# Recognition of elongation factor Tu by an antibody Fv

Elongation factor Tu is the bacterial protein that delivers aminoacyl-tRNA to the ribosome. The sequence used here may represent a single domain.

Target sequence: MDDFSAYGLPHIKAEVNFLRTDDGGKNCPVRSGYRPNHLVKDDYLTSGTHQYLDKEWVYPGETACANIWFIMPEVYPHTMWPGRIFNLQEASRVVGTVKVLEVYEETLKAIP

The binder is an antibody Fv, made of a VH and a VL chain.

Starting design: VH: QVQLQQWGAGLLKPSETLSLTCAVYGGSLRGYIWSWIRQPPGKGLEWIGEITYRGLTFYNPSLKSRVTISVDTSKNQFSLKLSSVTAADTAVYYCARDTQALIDDRTMNWGQGTLVTVSS VL: DVVMTQSPLSLPVTPGEPASISCRSSQSEWEIYTSGSLDWYLQKPGQSPQLLIYLVSKRSSGVPDRFSGSGSGTDFTLKISRVEAEDVGVYYCMQSSFFLQTFGQGTKVEIK

Structure prediction before any mutation:
Amino acid sequence: MDDFSAYGLPHIKAEVNFLRTDDGGKNCPVRSGYRPNHLVKDDYLTSGTHQYLDKEWVYPGETACANIWFIMPEVYPHTMWPGRIFNLQEASRVVGTVKVLEVYEETLKAIP
Amino acid sequence: QVQLQQWGAGLLKPSETLSLTCAVYGGSLRGYIWSWIRQPPGKGLEWIGEITYRGLTFYNPSLKSRVTISVDTSKNQFSLKLSSVTAADTAVYYCARDTQALIDDRTMNWGQGTLVTVSS
Amino acid sequence: DVVMTQSPLSLPVTPGEPASISCRSSQSEWEIYTSGSLDWYLQKPGQSPQLLIYLVSKRSSGVPDRFSGSGSGTDFTLKISRVEAEDVGVYYCMQSSFFLQTFGQGTKVEIK
Repeated sequence: MDDFSAYGLPHIKAEVNFLRTDDGGKNCPVRSGYRPNHLVKDDYLTSGTHQYLDKEWVYPGETACANIWFIMPEVYPHTMWPGRIFNLQEASRVVGTVKVLEVYEETLKAIP
Repeated sequence: QVQLQQWGAGLLKPSETLSLTCAVYGGSLRGYIWSWIRQPPGKGLEWIGEITYRGLTFYNPSLKSRVTISVDTSKNQFSLKLSSVTAADTAVYYCARDTQALIDDRTMNWGQGTLVTVSS
Repeated sequence: DVVMTQSPLSLPVTPGEPASISCRSSQSEWEIYTSGSLDWYLQKPGQSPQLLIYLVSKRSSGVPDRFSGSGSGTDFTLKISRVEAEDVGVYYCMQSSFFLQTFGQGTKVEIK
């Protein structure tokens, strides 16, 4: 498994909630290294890599704490704040939600 | 319209450093994933690593100790260095631009490929 | 690493006939689902690879209708409804749902 410390400080820490399969979510689990899409603003999806801190495998219907590194933070500056919720997707398919807990990447921090 | 042109030395001795450059024409480095992929002769494709405009990198763990991918924003270029090469590193090396899987149409653009041969 | 296993590895075809290539994902002794980000590439003789299909079933711009992708979970298929001479080359599946992105071994399609 890859050593995530080599990627530097994550951009955010978040609570990731996966929809149950019966609610249209995935029919399989994920693990650290998962690279889903995030609907960080209207009509803009961006990839980010998840490191799950409290579980090896995260199943549909479960919630996990994650560090997330986004690929293009400079494209959606000032969009993150503690408590913000946005869609977790695989392309157009909603598979869950992300609730921001902490924002470490300065570019992403909302302006007070 | 985006074109990727790559160059670098094609013949190396063991222990030397492989160094390739990929120049991007007709487009910006910003907003895309920039990748290196290699293909040993007669074999399949192997992902080496990727970099973004601001320098965020992800590397294949089997190569991580020897690989460096860099971006030069002033020249609109990105590069690959692979240290301590052996015959096992003989391959065609490709650079590529990936728009990622977005809501819109995903596209990829590949460089022409560079054969790097490491003498035995 | 997620292992992508293609079948067949060699596929001789007659122009005008259909062709089908399968791809299956696994990690160690466990099945792992990659239905989020599964691509197909074609490398024609002497050329760089080109993207045909992404997200399991979406054709990249300029790819003819005779190419279609399907599948879910761990099992995926690329179909060519009527093979043309220009379709010869090596076809690769690739997953990018989990870091490290990994390719299948390739399927060589050639005219018999």

The site spans the target's loop around C28 to R35, strand residues such as S47 and T49, and the stretch from I71 to E74. Binder residues are always marked VH or VL, and unmarked residues are the target's. Numbering is sequential along each chain and follows no antibody scheme.

All structures and effects described here come from computational prediction, and real binding may differ. Each round applies mutations to the current lead, the best design up to that point.

## The aromatic contacts of VL

Round 1 combines VL Y33P, L55G and F98S. This binder is expected to hold the target less avidly than the current lead, the starting design. VL Y33 lies against C28, VL L55 against A91, and VL F98 against V30, R31 and Y34. The proline and serine only graze the target, and the glycine has no steady contact. Lost nonpolar surface is the likely cost, though it cannot be assigned to one position. The mutations are dropped.

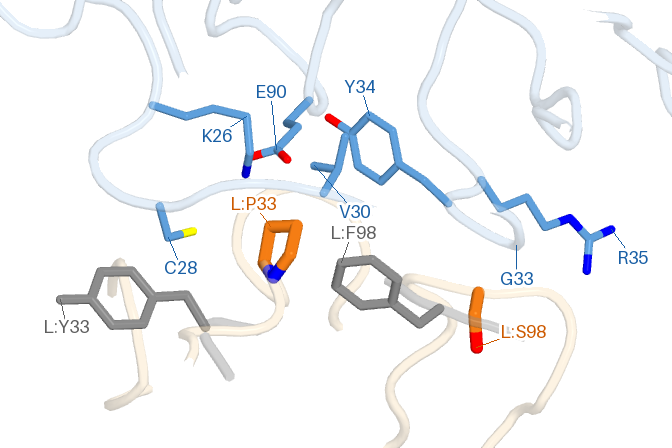
VL F98S and Y33P near K26, C28, V30 and Y34, with old side chains gray, new ones orange and target residues blue. Dashes in these pictures mark polar contacts in a single prediction; only those that persist from model to model count as bonds in the text.

Round 2 makes VH I33M, VH R54Y and VL F98L. The predicted change in binding is a decrease. VH M33 still meets I71, but VH R54 gives up P73, E74 and a salt bridge to E105, while the tyrosine settles against H11, F70 and I71. VL L98 retains only Y34. The pose shifts, adding a hydrogen bond from the VH T57 backbone to Y7 but breaking the backbone bond between VL S97 and R35. The new contacts apparently fail to repay the old, and the lead stands.

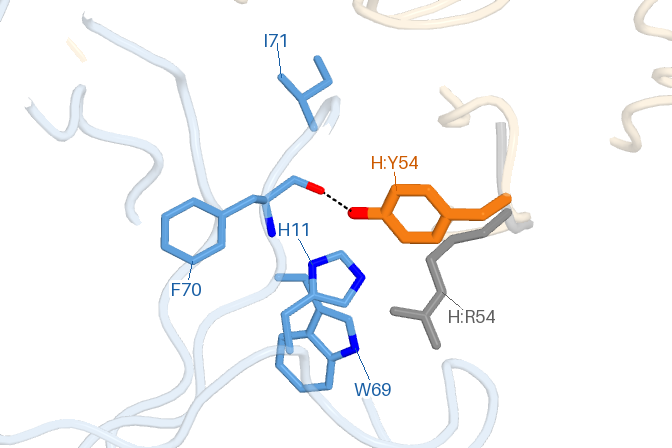
VH R54Y near H11, F70 and I71, with the old binder laid onto the new pose.

## CDR-L3 and the heavy-chain loops

Round 3 tests VL F99Y alone. The variant is modelled as a stronger binder than the current lead. Both rings rest on G33, and both residues form a backbone-to-backbone hydrogen bond with it. Tyrosine adds a hydrogen bond to D2 and packing against D2 and T49, while the neighboring VL F98 trades V30 for G33. The hydroxyl plausibly helps by reaching a polar partner without sacrificing the ring. VL Y99 is carried forward.

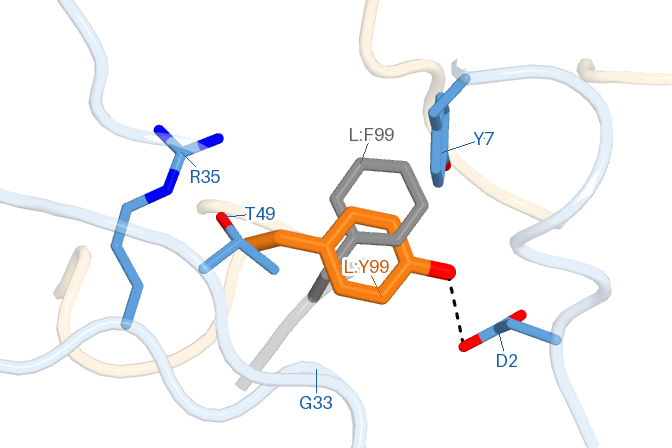
VL F99Y among D2, G33 and T49.

Round 4 brings together VH L102I, VH I103F and VL Y99Q. This binder is expected to bind far less avidly than the current lead. In the lead, VH L102 touches Y44, VH I103 touches L45, and VL Y99 spans D2, G33 and T49. The variant cannot be placed reliably on the target, so its contacts cannot be read. Either reshaping CDR-H3 or removing the tyrosine ring could be responsible, and the set is discarded.

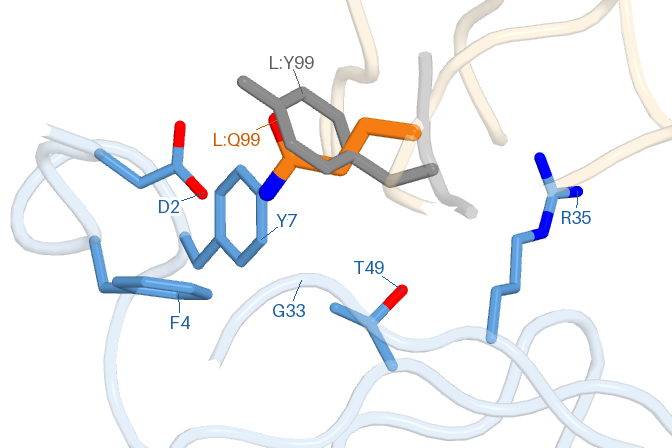
VL Y99Q with D2, G33 and T49.

Round 5 makes the single mutation VH Q100F in CDR-H3. Computed binding decreases. The glutamine lies against I71, and the phenylalanine touches both I71 and S47, so the contacts do not explain the loss. A rigid ring with no polar group may suit this spot less well than a flexible amide. VH Q100 stays.

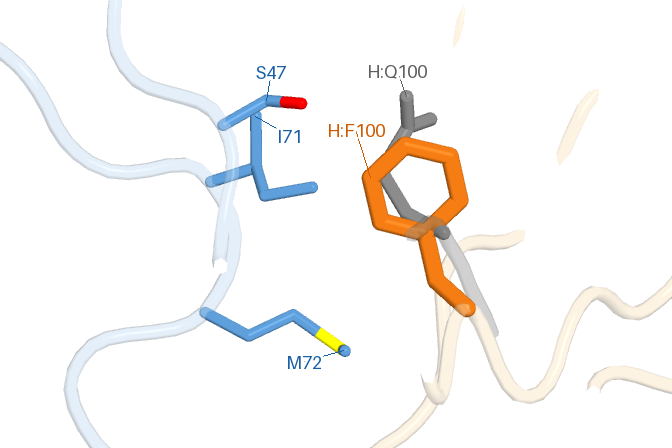
VH Q100F beside S47 and I71.

Round 6 introduces VH R30S, VH Y53D and VL Y99N. Against the current lead, the variant is predicted to be a much weaker binder. VH R30 rests on E74 in the lead and VH Y53 brushes it, but the variant has no dependable pose. Removing a positive charge and adding a negative one near this glutamate could be unfavorable, as could shrinking VL Y99 to a short amide. None is kept.

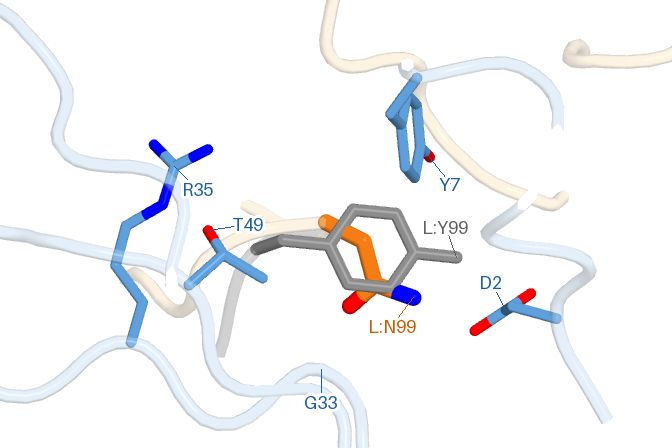
VL Y99N near D2, G33 and T49, with the variant laid onto the earlier design's pose.

## CDR-H2 and CDR-L1

Round 7 pairs VH F58N with VL G36L. This binder is expected to be far less avid than the current lead. VH F58 covers Y7 and T49, whereas VL G36 makes only fleeting contact with E90 and A91. Again no credible complex emerges. Asparagine may pack poorly on Y7, or leucine may crowd a spot that glycine fits, and the round cannot separate the two. The lead is unchanged.

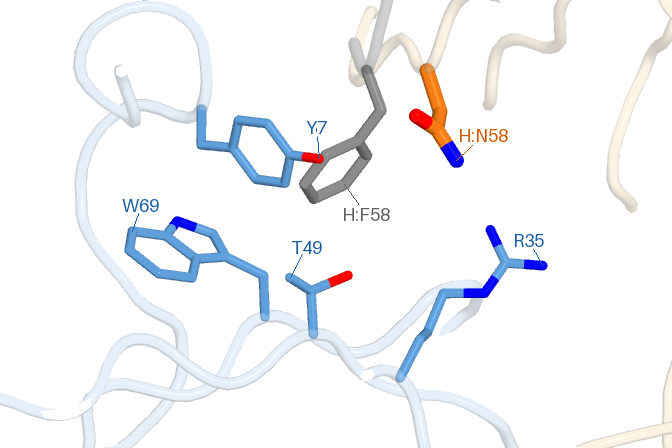
VH F58N near Y7 and T49.

Round 8 makes VH F58T, VH I103L and VL Y33D. The predicted effect is an increase in binding. VH T58 keeps Y7 while releasing T49, so a ring is not essential there. VH L103 extends its contact from L45 to D43 and Y44. VL D33 replaces a glancing touch on C28 with packing and forms a salt bridge to K26, although it sits near the like charge of E90.

Elsewhere, VH T52 and the backbones of VH Y53 and R54 gain hydrogen bonds to E74, while VH E50 loses its salt bridge to R35 and VH L56 leaves W69. The credit cannot be divided, and all three mutations enter the lead.

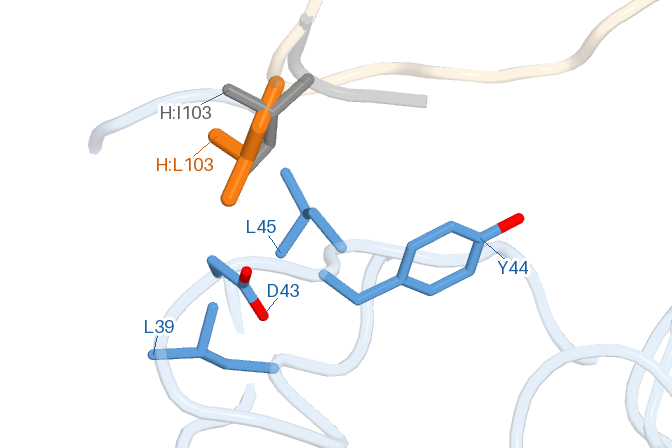
VH I103L beside D43, Y44 and L45.

## The surface from R31 to R35

Round 9 tests VL W30R with VL Y99L. The variant is predicted to be a stronger binder than the current lead. VL W30 has no lasting contact, but the arginine lies against W57, as arginine often does with aromatic rings. VL Y99, which in this lead touches Y7, gives way to a leucine that packs against G33 and T49, keeps the backbone bond to G33 and adds one to R31. The hydroxyl is thus dispensable in this setting.

The pose also moves. VH E50 regains R35, VH L56 meets Y7, and VH R30 bonds to the E74 backbone, while VH T52 and Y53 lose their bonds to E74 and VH I33 leaves M72. Both mutations are retained.

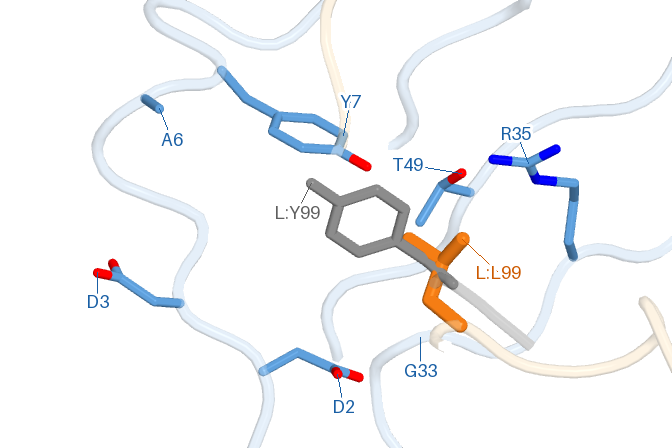
VL Y99L among Y7, G33 and T49.

Round 10 combines VH L103G and D105W with VL S97T and Q101F. This binder is expected to engage the target more avidly than the current lead. VL T97 preserves the backbone bond to R35 and adds packing on Y34. VL F101 lies against R35, which the glutamine scarcely reaches. VH G103 gives up most of the leucine's contact with D43 and L45, yet the nearby VH A101 backbone gains a hydrogen bond to N37. VH position 105 has no steady contact before or after. Closer packing around Y34 and R35 is a plausible but unisolated cause, and all four are carried forward.

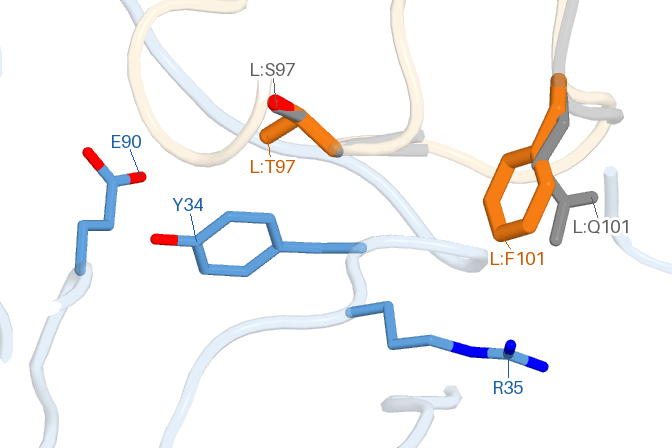
VL S97T and Q101F near Y34 and R35.

## The charged rim and the central loops

Round 11 makes VH I33V, VH R54F and VL F98M. The expected change in binding is a decrease. VH V33 still meets I71, and VL M98 still meets V30, R31 and Y34. VH F54 keeps P73 but loses E74 and the salt bridge to E105. That is the most visible loss, and a new salt bridge from VH R30 to E74 apparently does not offset it, though subtler packing changes may also matter. The lead is kept.

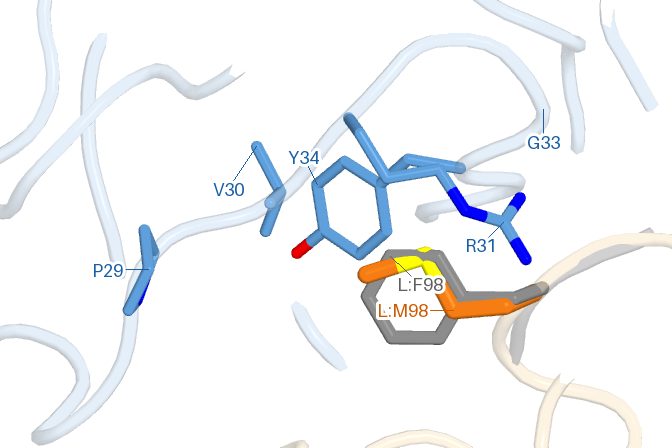
VL F98M against V30, R31 and Y34.

Round 12 tries VH R54K, L56R and Q100Y. The variant is modelled to be about as good a binder as the current lead. VH K54 loses P73 and E105 and only skims E74. VH R56 exchanges packing on Y7 for hydrogen bonds to H11 and the Y7 backbone, and VH Y100 moves the contact from I71 to R35. The VL D33 backbone also bonds to K26. Gains and losses may cancel, which suggests that the E105 salt bridge can be compensated. The mutations are not adopted.

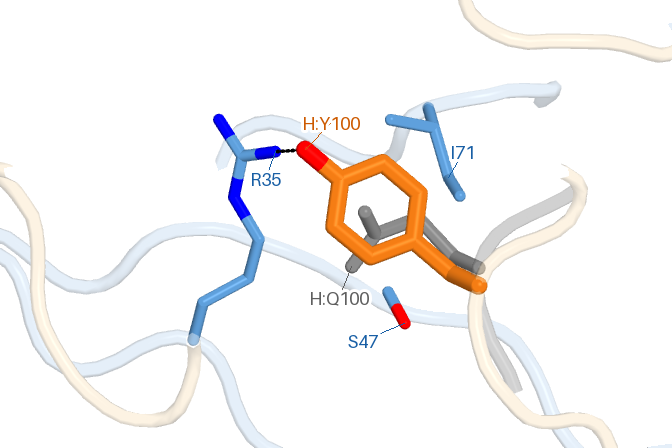
VH Q100Y with R35, S47 and I71.

Round 13 pairs VL L99P with VL L100V. This binder is predicted to be far less avid than the current lead. VL P99 touches G33 and R35 but loses the leucine's contact with M1 and its backbone bonds to R31 and G33. VL position 100 has no steady contact in either form. VH Q100 gains a bond to R35, while VH A101 loses N37 and VL Q27 leaves W57. Proline lacks an amide hydrogen and constrains the loop, making it the likelier culprit. Both are rejected.

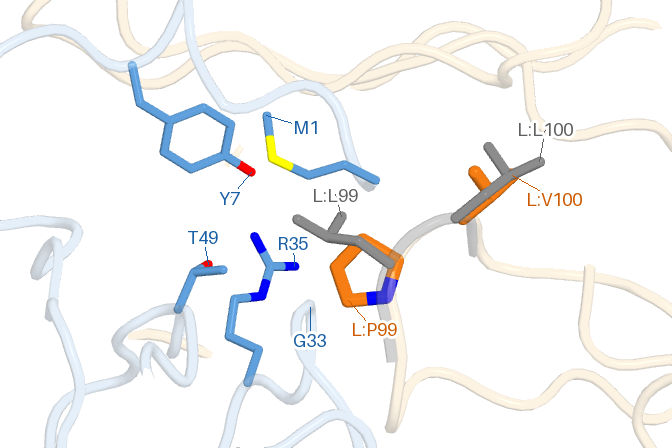
VL L99P and L100V near M1, G33 and R35.

Round 14 tests VL L55V alone, in CDR-L2. Predicted binding is essentially unchanged. Valine packs on A91 as leucine does, so either aliphatic side chain seems adequate. New backbone hydrogen bonds link VH G103 to L45, VL D33 to K26 and VL G36 to E90, while the VH A101 bond to N37 and the VL Q27 contact with W57 disappear. VL L55 remains.

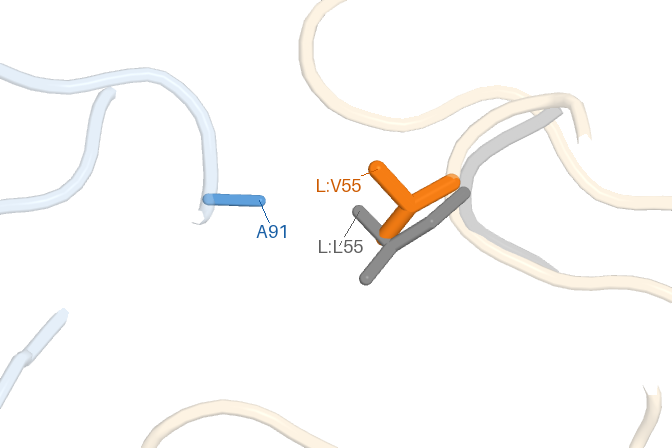
VL L55V beside A91.

## The interface as a whole

The best design is the lead from round 10, with a confidently modelled interface and far stronger predicted binding than the start. It carries VH F58T, I103G and D105W, and VL W30R, Y33D, S97T, F99L and Q101F.

Final design: VH: QVQLQQWGAGLLKPSETLSLTCAVYGGSLRGYIWSWIRQPPGKGLEWIGEITYRGLTTYNPSLKSRVTISVDTSKNQFSLKLSSVTAADTAVYYCARDTQALGDWRTMNWGQGTLVTVSS VL: DVVMTQSPLSLPVTPGEPASISCRSSQSEREIDTSGSLDWYLQKPGQSPQLLIYLVSKRSSGVPDRFSGSGSGTDFTLKISRVEAEDVGVYYCMQSTFLLFTFGQGTKVEIK

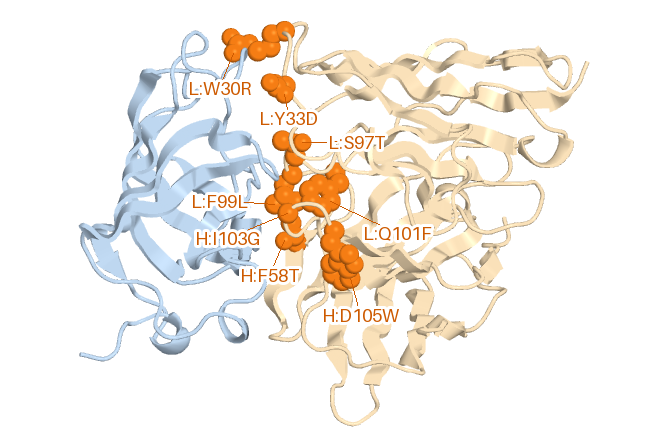
The whole final complex, with the target pale blue, the binder pale orange and side chains that differ from the start as orange spheres.

The predictions favor a CDR-L3 that pairs its backbone with R31, G33 and R35 and covers that loop with side chains: threonine at VL 97, phenylalanine at VL 98 and 101, and leucine or tyrosine at VL 99. Around this core, they favor aspartate at VL 33 for K26, arginine at VL 30 for W57, and leucine or valine at VL 55 for A91. In VH, the favored arrangement places I33 and Q100 on I71, L56 and T58 on Y7, E50 opposite R35, and R54 toward E74 and E105. Most of these preferences come from combined mutations and remain inferences.

The models disfavor phenylalanine at VH 100. They also disfavor combinations that put proline or an amide at VL 99, replace VL F98, make VH 54 aromatic, add negative charge near E74, or join VH N58 with VL L36. Extra contact alone does not ensure better predicted binding, and the favored designs keep CDR-L3's backbone hydrogen bonds intact while fitting side chains around them.